The target is a reverse transcriptase from Testudinoidea, possibly a single domain of it.

Target sequence: MVDKKEQIHMGPTQLRPLNGDICHGNRDKRCRKCSYVNETLPHVLCGCKQHSGAWRHRHNAIQNRLVKAIPPSLGKITVDSAIPGTDSRMRPDIVVTDAEKKKVLLVDVTVSFENQSPAFHEARARKESKYALLPEALKAQGYEVQVHALIVGALGSWDPRNEPVVRACGVGRRYARLMRQLMVSDTIRWSRDIYTEHITGHREYHTE

Starting design, a 72-residue minibinder: DDIDDVVEEMKEVARKYKEKLEKKGSKNAKKVMAIMDELLKFFLEDVKSSENPKEELRAFKLFIGYKFKKYQ

Modelled complex:
Amino acid sequence: MVDKKEQIHMGPTQLRPLNGDICHGNRDKRCRKCSYVNETLPHVLCGCKQHSGAWRHRHNAIQNRLVKAIPPSLGKITVDSAIPGTDSRMRPDIVVTDAEKKKVLLVDVTVSFENQSPAFHEARARKESKYALLPEALKAQGYEVQVHALIVGALGSWDPRNEPVVRACGVGRRYARLMRQLMVSDTIRWSRDIYTEHITGHREYHTE
Amino acid sequence: DDIDDVVEEMKEVARKYKEKLEKKGSKNAKKVMAIMDELLKFFLEDVKSSENPKEELRAFKLFIGYKFKKYQ
């Protein structure tokens, strides 16, 4: 609440609070970086496309930790690639294929803003429906297919529905605790850097 | 130095939130305070090398406000 009071005497600078947090007057709430009408933290961290490169890095940090945790015995791991033998141009984040047992595991990683529980549910449902046709093609080739989403909140919240996903990826309980902590830490770091770059115009973290 | 001032203010912000949680007597207070401590630790670790320590303080306040909204 104190942060919102400071807006009363602030001039129009890059260093002022987010415009969507200004409570009084007919002030323009537009994002200082894009055309969106409401410059709020959810917009900056998850909606402002000027940060798409940083979002990709944030997403990849989580994905890389999961990939490293998947035991090789679970199957052949491919990342960000189309699945050969299908007509789909879709590129799931992680595909684990066990050709002997005819099993395929598809996992998408998503960072969503955690302002309410339905946001994670909706994000998970969207990812599962996105790949609805891909299981049909793989099943026609004789595969048993699982589709999962791993959802991490932009402010570091961990969706409890991630636990079955981590288990399906073959990650042991003790290592999963460490992996979760590291994924959350990475996500918070990137989100903080996105906010700071948004306010200052400095790019401290990316190689674009 | 601005960095030292920001470090102390981040700690004070976290302290005030923890004090508010204890006064409400929430059965989840210890868990929430532990999560706050982790967030504080993360921000404190990086603030010493920041070109913009005051903006990191503002980010910390926003992250706490949004993340723990239901406990306010």
């Amino acid at each position: 609440m104190v942060d919102k009071k400071e807006q009363i005497h602030m001039g129009p600078t890059q260093l002022r609070p987010l415009n969507g947090d200004i409570c009084h007057g007919n002030r323009d709430k537009r994002c200082r970086k894009c055309s969106y009408v409401n410059e709020t933290l959810p917009h900056v961290l998850c909606g402002c496309k000027q940060h798409s490169g940083a979002w990709r890095h944030r997403h990849n940090a989580i994905q890389n930790r999961l990939v490293k945790a998947i035991p090789p015995s679970l199957g052949k791991i491919t990342v960000d690639s189309a699945i050969p033998g299908t007509d789909s141009r879709m590129r799931p984040d992680i595909v684990v294929t066990d050709a002997e047992k005819k099993k395929v595991l598809l996992v998408d990683v998503t960072v969503s803003f955690e302002n309410q529980s339905p946001a994670f549910h909706e994000a998970r449902a969207r990812k599962e429906s996105k790949y609805a046709l891909l299981p049909e093609a793989l099943k026609a080739q004789g595969y048993e297919v699982q589709v999962h989403a791993l959802i991490v909140g932009a402010l570091g919240s961990w969706d409890p529905r991630n636990e079955p996903v981590v288990r399906a990826c073959g990650v042991g309980r003790r290592y999963a605790r460490l992996m979760r902590q590291l994924m959350v830490s990475d996500t918070i770091r990137w989100s903080r850097d996105i906010y700071t770059e948004h306010i200052t115009g400095h790019r401290e973290y990316h190689t674009e | 130095d601005d960095i030292d001032d920001v470090v102390e203010e981040m700690k004070e912000v976290a302290r005030k939130y923890k004090e508010k949680l204890e006064k409400k007597g929430s059965k989840n207070a210890k868990k929430v305070m532990a999560i706050m401590d982790e967030l504080l630790k993360f921000f404190l670790e990086d603030v010493k090398s920041s070109e913009n320590p005051k903006e990191e303080l503002r980010a910390f306040k926003l992250f706490i406000g949004y993340k723990f909204k239901k406990y306010q």

All structures and effects on binding described here are computed predictions, not measurements.

The starting design is our baseline, and the first variant is F63Y+K67Q, both in the binder's third helix. Phe63 lies against the target's Leu41, Leu45, Leu155, Ser191 and Arg192, while Lys67 rests on the target's Leu155 and hydrogen bonds to its Ser157. Introducing the pair is predicted to lower binding sharply. The variant has no reliable placement on the target, so there are no new contacts to read. Tyrosine may force a hydroxyl into a leucine-rich site, and glutamine gives up lysine's charge and some of its reach, but the two effects cannot be separated.

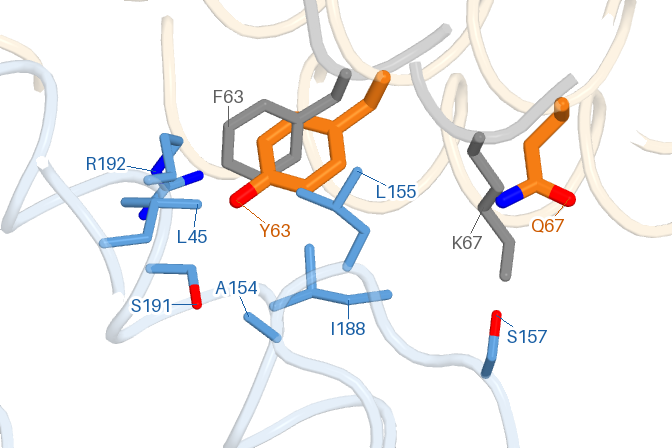
F63Y+K67Q laid onto the baseline pose near the target's Leu45, Leu155, Ser157 and Arg192, with old side chains gray, new ones orange and target residues blue. Only one of the repeated predictions is pictured each time, with dashes for its possible hydrogen bonds; the text goes by what most predictions agree on, which may be fewer bonds.

Y66L changes a tyrosine on the same helix that packs against the target's Leu41, Pro42 and Phe113. Of the baseline and this variant, the better predicted binder is the baseline, by a wide margin. The model cannot settle on a bound position. Leucine is hydrophobic, but it probably cannot replace the broad, flat face that a ring offers to proline and phenylalanine.

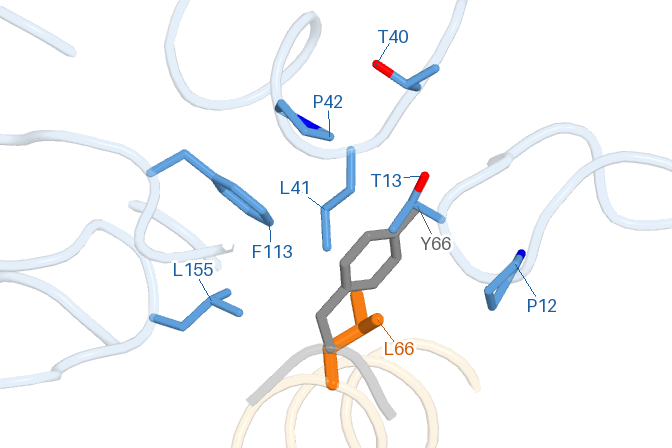
Y66L beside the target's Leu41, Pro42 and Phe113.

F42Q+F43D alters neighbours on the binder's second helix. Phe42 touches the target's Ser185 and Ile188, and Phe43 leans on its Arg192. As far as predicted binding goes, the pair is strongly detrimental, and no dependable complex emerges. An aspartate near an arginine can look attractive, but these mutations together strip away much nonpolar surface, which likely matters more. Either could be the main cause.

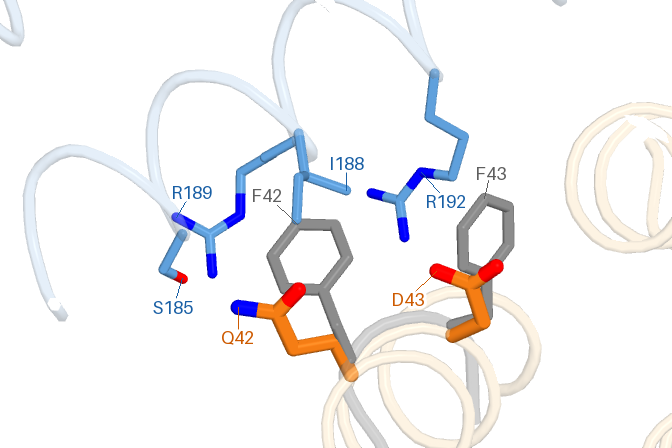
F42Q+F43D overlaid on the baseline pose, with the target's Ser185, Ile188, Arg189 and Arg192.

Y66I returns to the tyrosine that covers the target's Leu41, Pro42 and Phe113. Introducing it is expected to lower binding, and the variant's placement is uncertain. Isoleucine branches close to the backbone and, like leucine, presumably cannot spread across this patch.

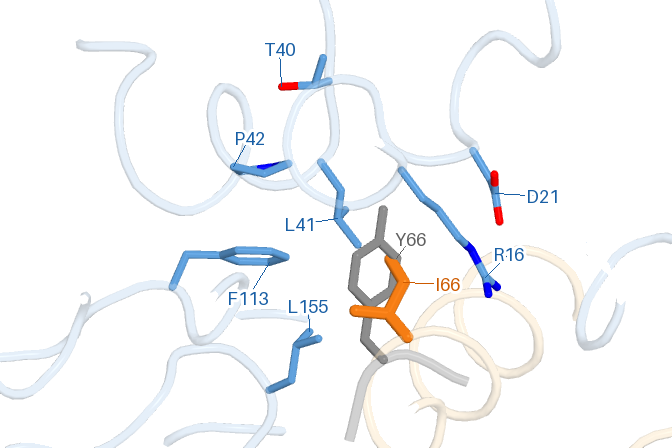
Y66I with the target's Asp21, Leu41, Pro42 and Phe113.

Y66A trims that same side chain to a methyl group. Between the baseline and this variant, the prediction favors the baseline. Again there is no trustworthy pose. All the replacements lose the ring and its hydroxyl, which is the likely shared problem, though the contacts do not explain why leucine fares worse than alanine.

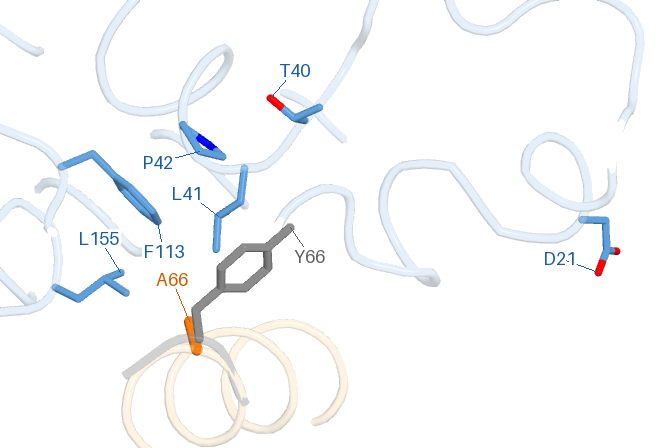
Y66A amid the target's Thr40, Leu41, Pro42 and Phe113.

F42Y adds a hydroxyl to the ring that sits on the target's Ser185 and Ile188. For modelled binding, the mutation is beneficial. Tyr42 stays against the target's Ser185 and now hydrogen bonds to it, although the Ile188 contact drops away. A polar partner within reach plausibly makes the hydroxyl worthwhile. This variant becomes the baseline.

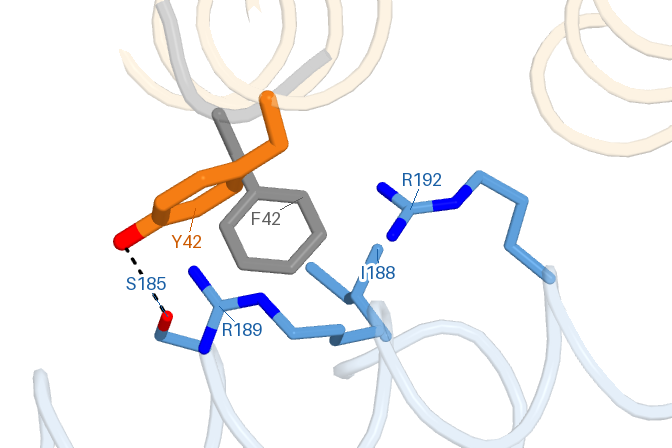
F42Y next to the target's Ser185, Ile188, Arg189 and Arg192.

K67V replaces a lysine that, in the new baseline, forms a salt bridge with the target's Glu114, hydrogen bonds to its Ser157 and Leu155 backbone, and lies along Leu155. Introducing valine is predicted to weaken binding greatly, with no convincing bound arrangement. A short, nonpolar side chain can make none of those polar bonds. Their loss may also have contributed to the earlier result with glutamine.

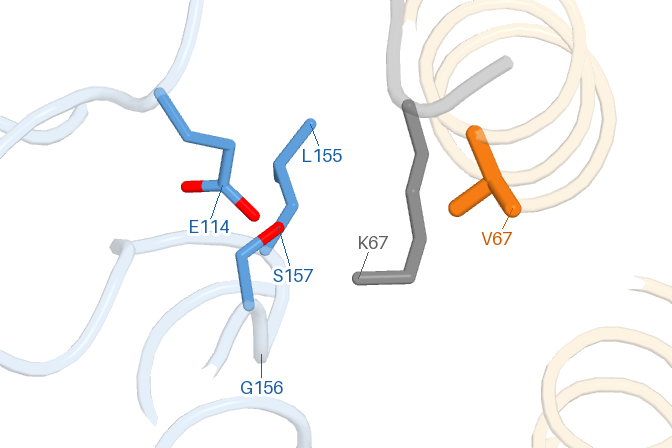
K67V superimposed on the baseline pose near the target's Glu114, Leu155, Gly156 and Ser157.

D37N+K70L changes an aspartate in the second helix and a lysine near the end of the third, neither in steady contact with the target. Of the baseline and the variant, the better predicted binder is the variant. Asn37 still has no stable partner, but Leu70 packs against the target's Glu114. The binder shifts, and its Glu55 leaves the target's Thr200. Leucine probably extends the interface by covering the glutamate's nonpolar stem, though a contribution from Asn37 cannot be excluded. Both mutations are carried forward.

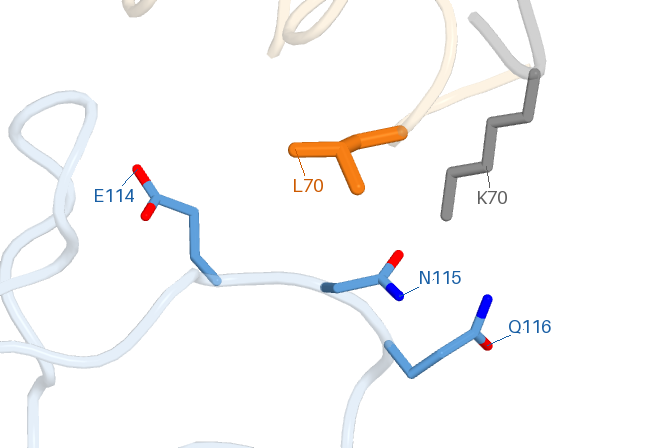
K70L by the target's Glu114, Asn115 and Gln116, with the old binder laid onto the new pose.

F63H substitutes the phenylalanine that now nestles among the target's Leu41, Leu45, Leu155, Ser191, Arg192 and Tyr195. In terms of computed binding, it is highly detrimental. The variant finds no well-defined pose. Histidine keeps an aromatic ring, but a smaller one whose nitrogens need hydrogen-bond partners. This site seems to demand a nonpolar ring, which would also fit the earlier tyrosine variant.

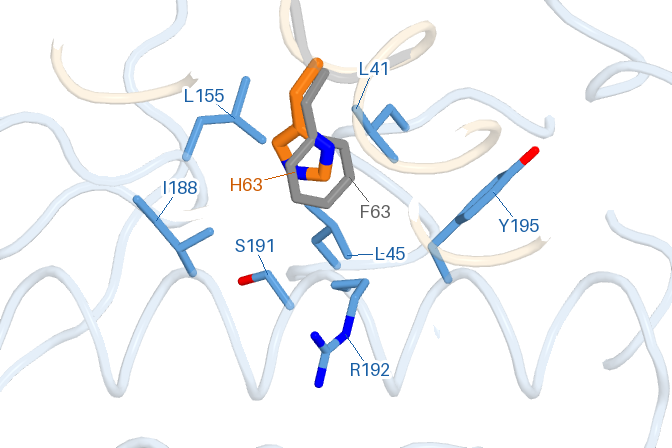
F63H placed on the baseline pose among the target's Leu41, Leu45, Leu155, Ser191 and Tyr195.

Y42V changes the tyrosine that, in the current pose, hydrogen bonds to the target's Gln181 backbone and lies over its Val184, Ser185 and Ile188. Introducing valine is predicted to raise binding substantially. Val42 packs against the target's Ile188, Arg189 and Arg192, with a backbone hydrogen bond to Arg192.

The binder also moves. Its Ile35 reaches the target's Gly156, its Glu38 hydrogen bonds to the target's Ser185, and its Leu62 meets the target's Leu18, while its Lys67 lets go of the target's Leu155. A compact side chain likely lets the helices seat better. So tyrosine's advantage over phenylalanine need not mean that a ring is ideal here. This variant is the new baseline.

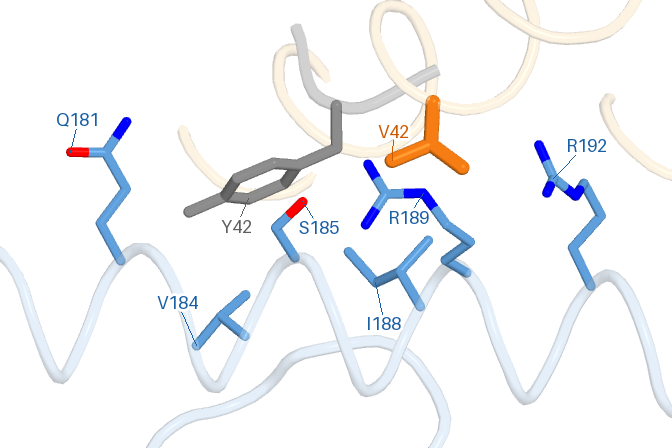
Y42V with the target's Gln181, Ser185, Ile188, Arg189 and Arg192.

L62Q+F63T alters Leu62, which contacts the target's Leu18, Leu41 and Tyr195, along with Phe63 in the adjoining leucine-rich site. Comparing the two designs, the baseline is by far the better predicted binder. The variant adopts a different pose altogether: Gln62 hydrogen bonds to the backbone of the target's Asp87 and Arg89 and touches its Ser88 and Arg89, while Thr63 meets its Met90. These contacts probably reflect the loss of the original anchor. F63H makes position 63 the likelier cause, although this variant cannot prove it.

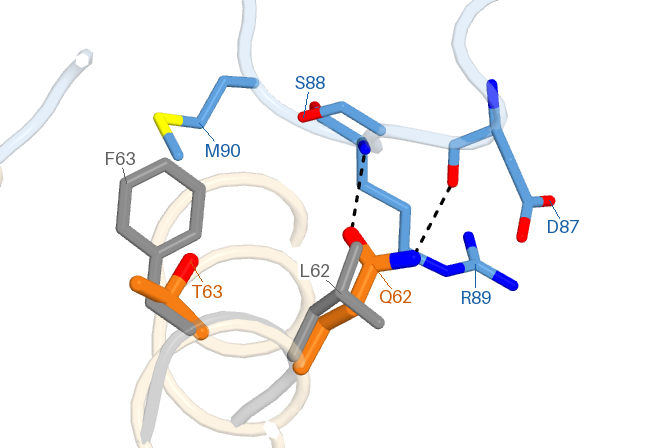
L62Q+F63T near the target's Asp87, Ser88, Arg89 and Met90, with the old binder laid onto the new pose.

E38I+L39I lies in the second helix. Glu38 hydrogen bonds to the target's Ser185 and packs against both it and Ile188, while Leu39 touches the target's Ile188. As far as predicted binding goes, the pair is beneficial. Ile38 gives up the hydrogen bond but covers the target's Val184, Ser185 and Ile188, and Ile39 keeps its predecessor's contact. Better nonpolar coverage at position 38 is a plausible reason, though neither mutation is tested alone. Both join the baseline.

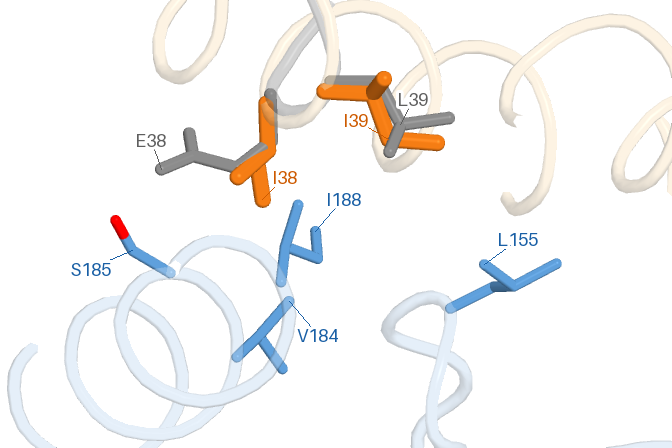
E38I+L39I beside the target's Leu155, Val184, Ser185 and Ile188.

E56L replaces a third-helix glutamate that forms a salt bridge with the target's Arg203. Introducing it is expected to leave binding essentially intact. Leu56 packs against the target's Arg192 and the binder's Glu55 gains contact with the target's Ile199, but the binder's Asp46 also loses its bridge to Arg203. Added packing apparently offsets the lost charge pairs, and the baseline stays.

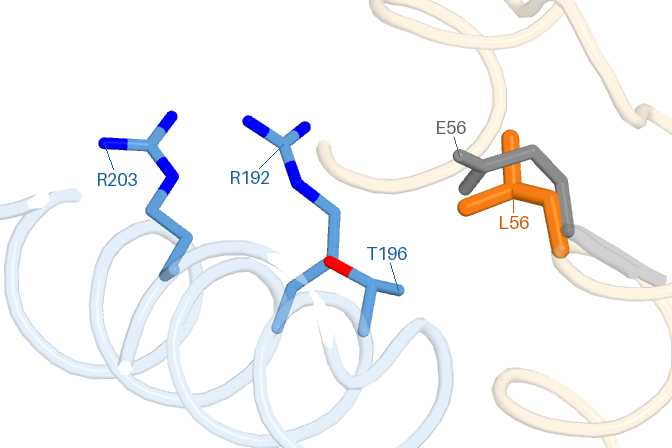
E56L with the target's Arg192, Thr196 and Arg203.

L62R changes the leucine resting on the target's Leu18, Leu41 and Tyr195. Of the baseline and the variant, neither is clearly the better predicted binder. Arg62 keeps those contacts, probably through its long carbon chain, and adds a salt bridge to the target's Asp21. However, the binder's Arg58 loses its hydrogen bond to the target's Leu15 backbone, and its Phe63 parts from the target's Leu41. Gains and losses seem to cancel, so the mutation is not kept.

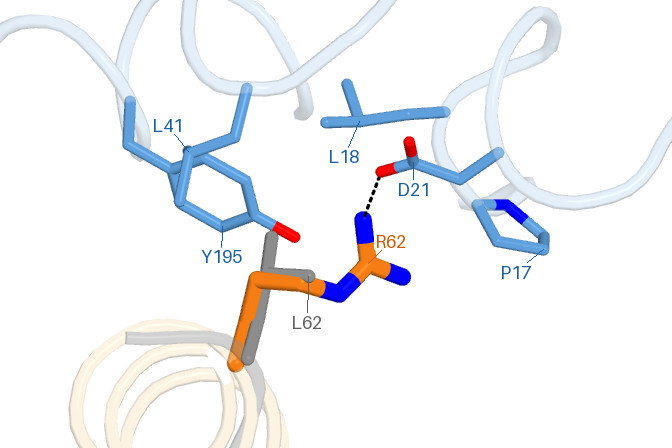
L62R among the target's Leu18, Asp21, Leu41 and Tyr195.

E55L+E56D changes Glu55, which only grazes the target's Leu15, Tyr195 and Ile199, and Glu56, the partner of the target's Arg203. For modelled binding, the pair is about neutral. Leu55 packs on the target's Thr196 and Ile199, while the shorter Asp56 merely brushes Thr196. The binder's Asp46 switches a salt bridge from the target's Arg203 to Arg189, and the binder's Val42 and Lys67 pick up the target's Ser185 and Leu155, respectively. This region appears to accept several comparable arrangements, and the baseline is unchanged.

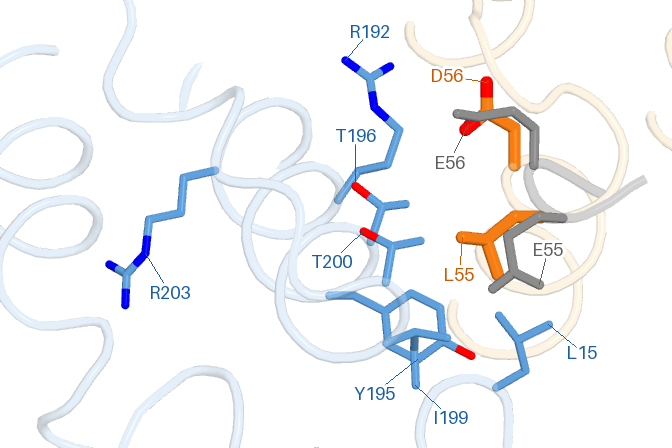
E55L+E56D near the target's Leu15, Tyr195, Thr196, Ile199 and Arg203.

I39L+A59V restores leucine where Ile39 touches the target's Ile188, and enlarges Ala59, which faces the target's Tyr195. Introducing the pair is predicted to leave binding much as it is. Each new residue keeps the same partner, suggesting that both positions tolerate modest changes in nonpolar shape. Neither mutation is carried forward.

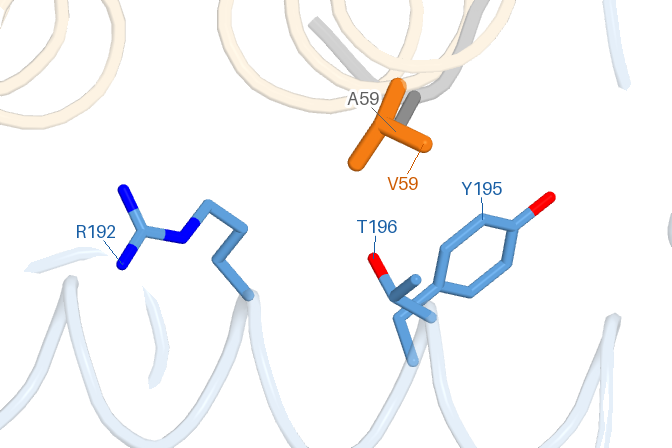
A59V beside the target's Arg192, Tyr195 and Thr196.

The best design overall is therefore the baseline reached with E38I+L39I, which differs from the start by D37N+E38I+L39I+F42V+K70L. Its interface is modelled with confidence, and it is predicted to bind far better than the starting design.

Final sequence: DDIDDVVEEMKEVARKYKEKLEKKGSKNAKKVMAIMNIILKVFLEDVKSSENPKEELRAFKLFIGYKFKLYQ

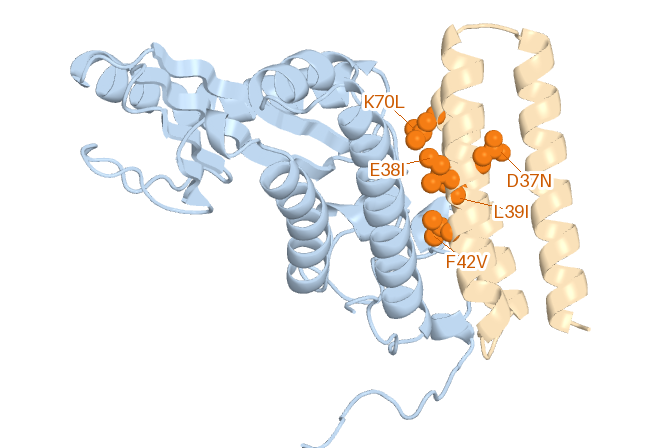
The whole final complex, with the target pale blue, the binder pale orange and the side chains that differ from the start as orange spheres.

For this target, the predictions favor a firmly anchored third helix. Binder position 63 wants a nonpolar ring like phenylalanine in the site lined by the target's Leu41, Leu45, Leu155 and Tyr195. Position 66 favors tyrosine, which covers the target's Leu41, Pro42 and Phe113 and, in the final design, hydrogen bonds to its Asp21. Position 67 favors lysine, long and charged enough to engage the target's Glu114 and Ser157. Leucine at position 70 appears to extend this surface over the target's Phe113, Glu114 and Asn115.

On the second helix, the predictions favor a compact valine at position 42 and aliphatic residues at 38 and 39, gathered around the target's Ile188. The binder's Phe43 rests on the target's Arg192, and the binder's Glu45, Asp46 and Glu56 pair with the nearby target arginines. Positions 55, 56, 59 and 62 look more forgiving, though the new contacts tried there bring no net predicted gain. Avoid polar replacements at 63, aliphatic ones at 66, a short uncharged residue at 67, and making 42 and 43 polar together.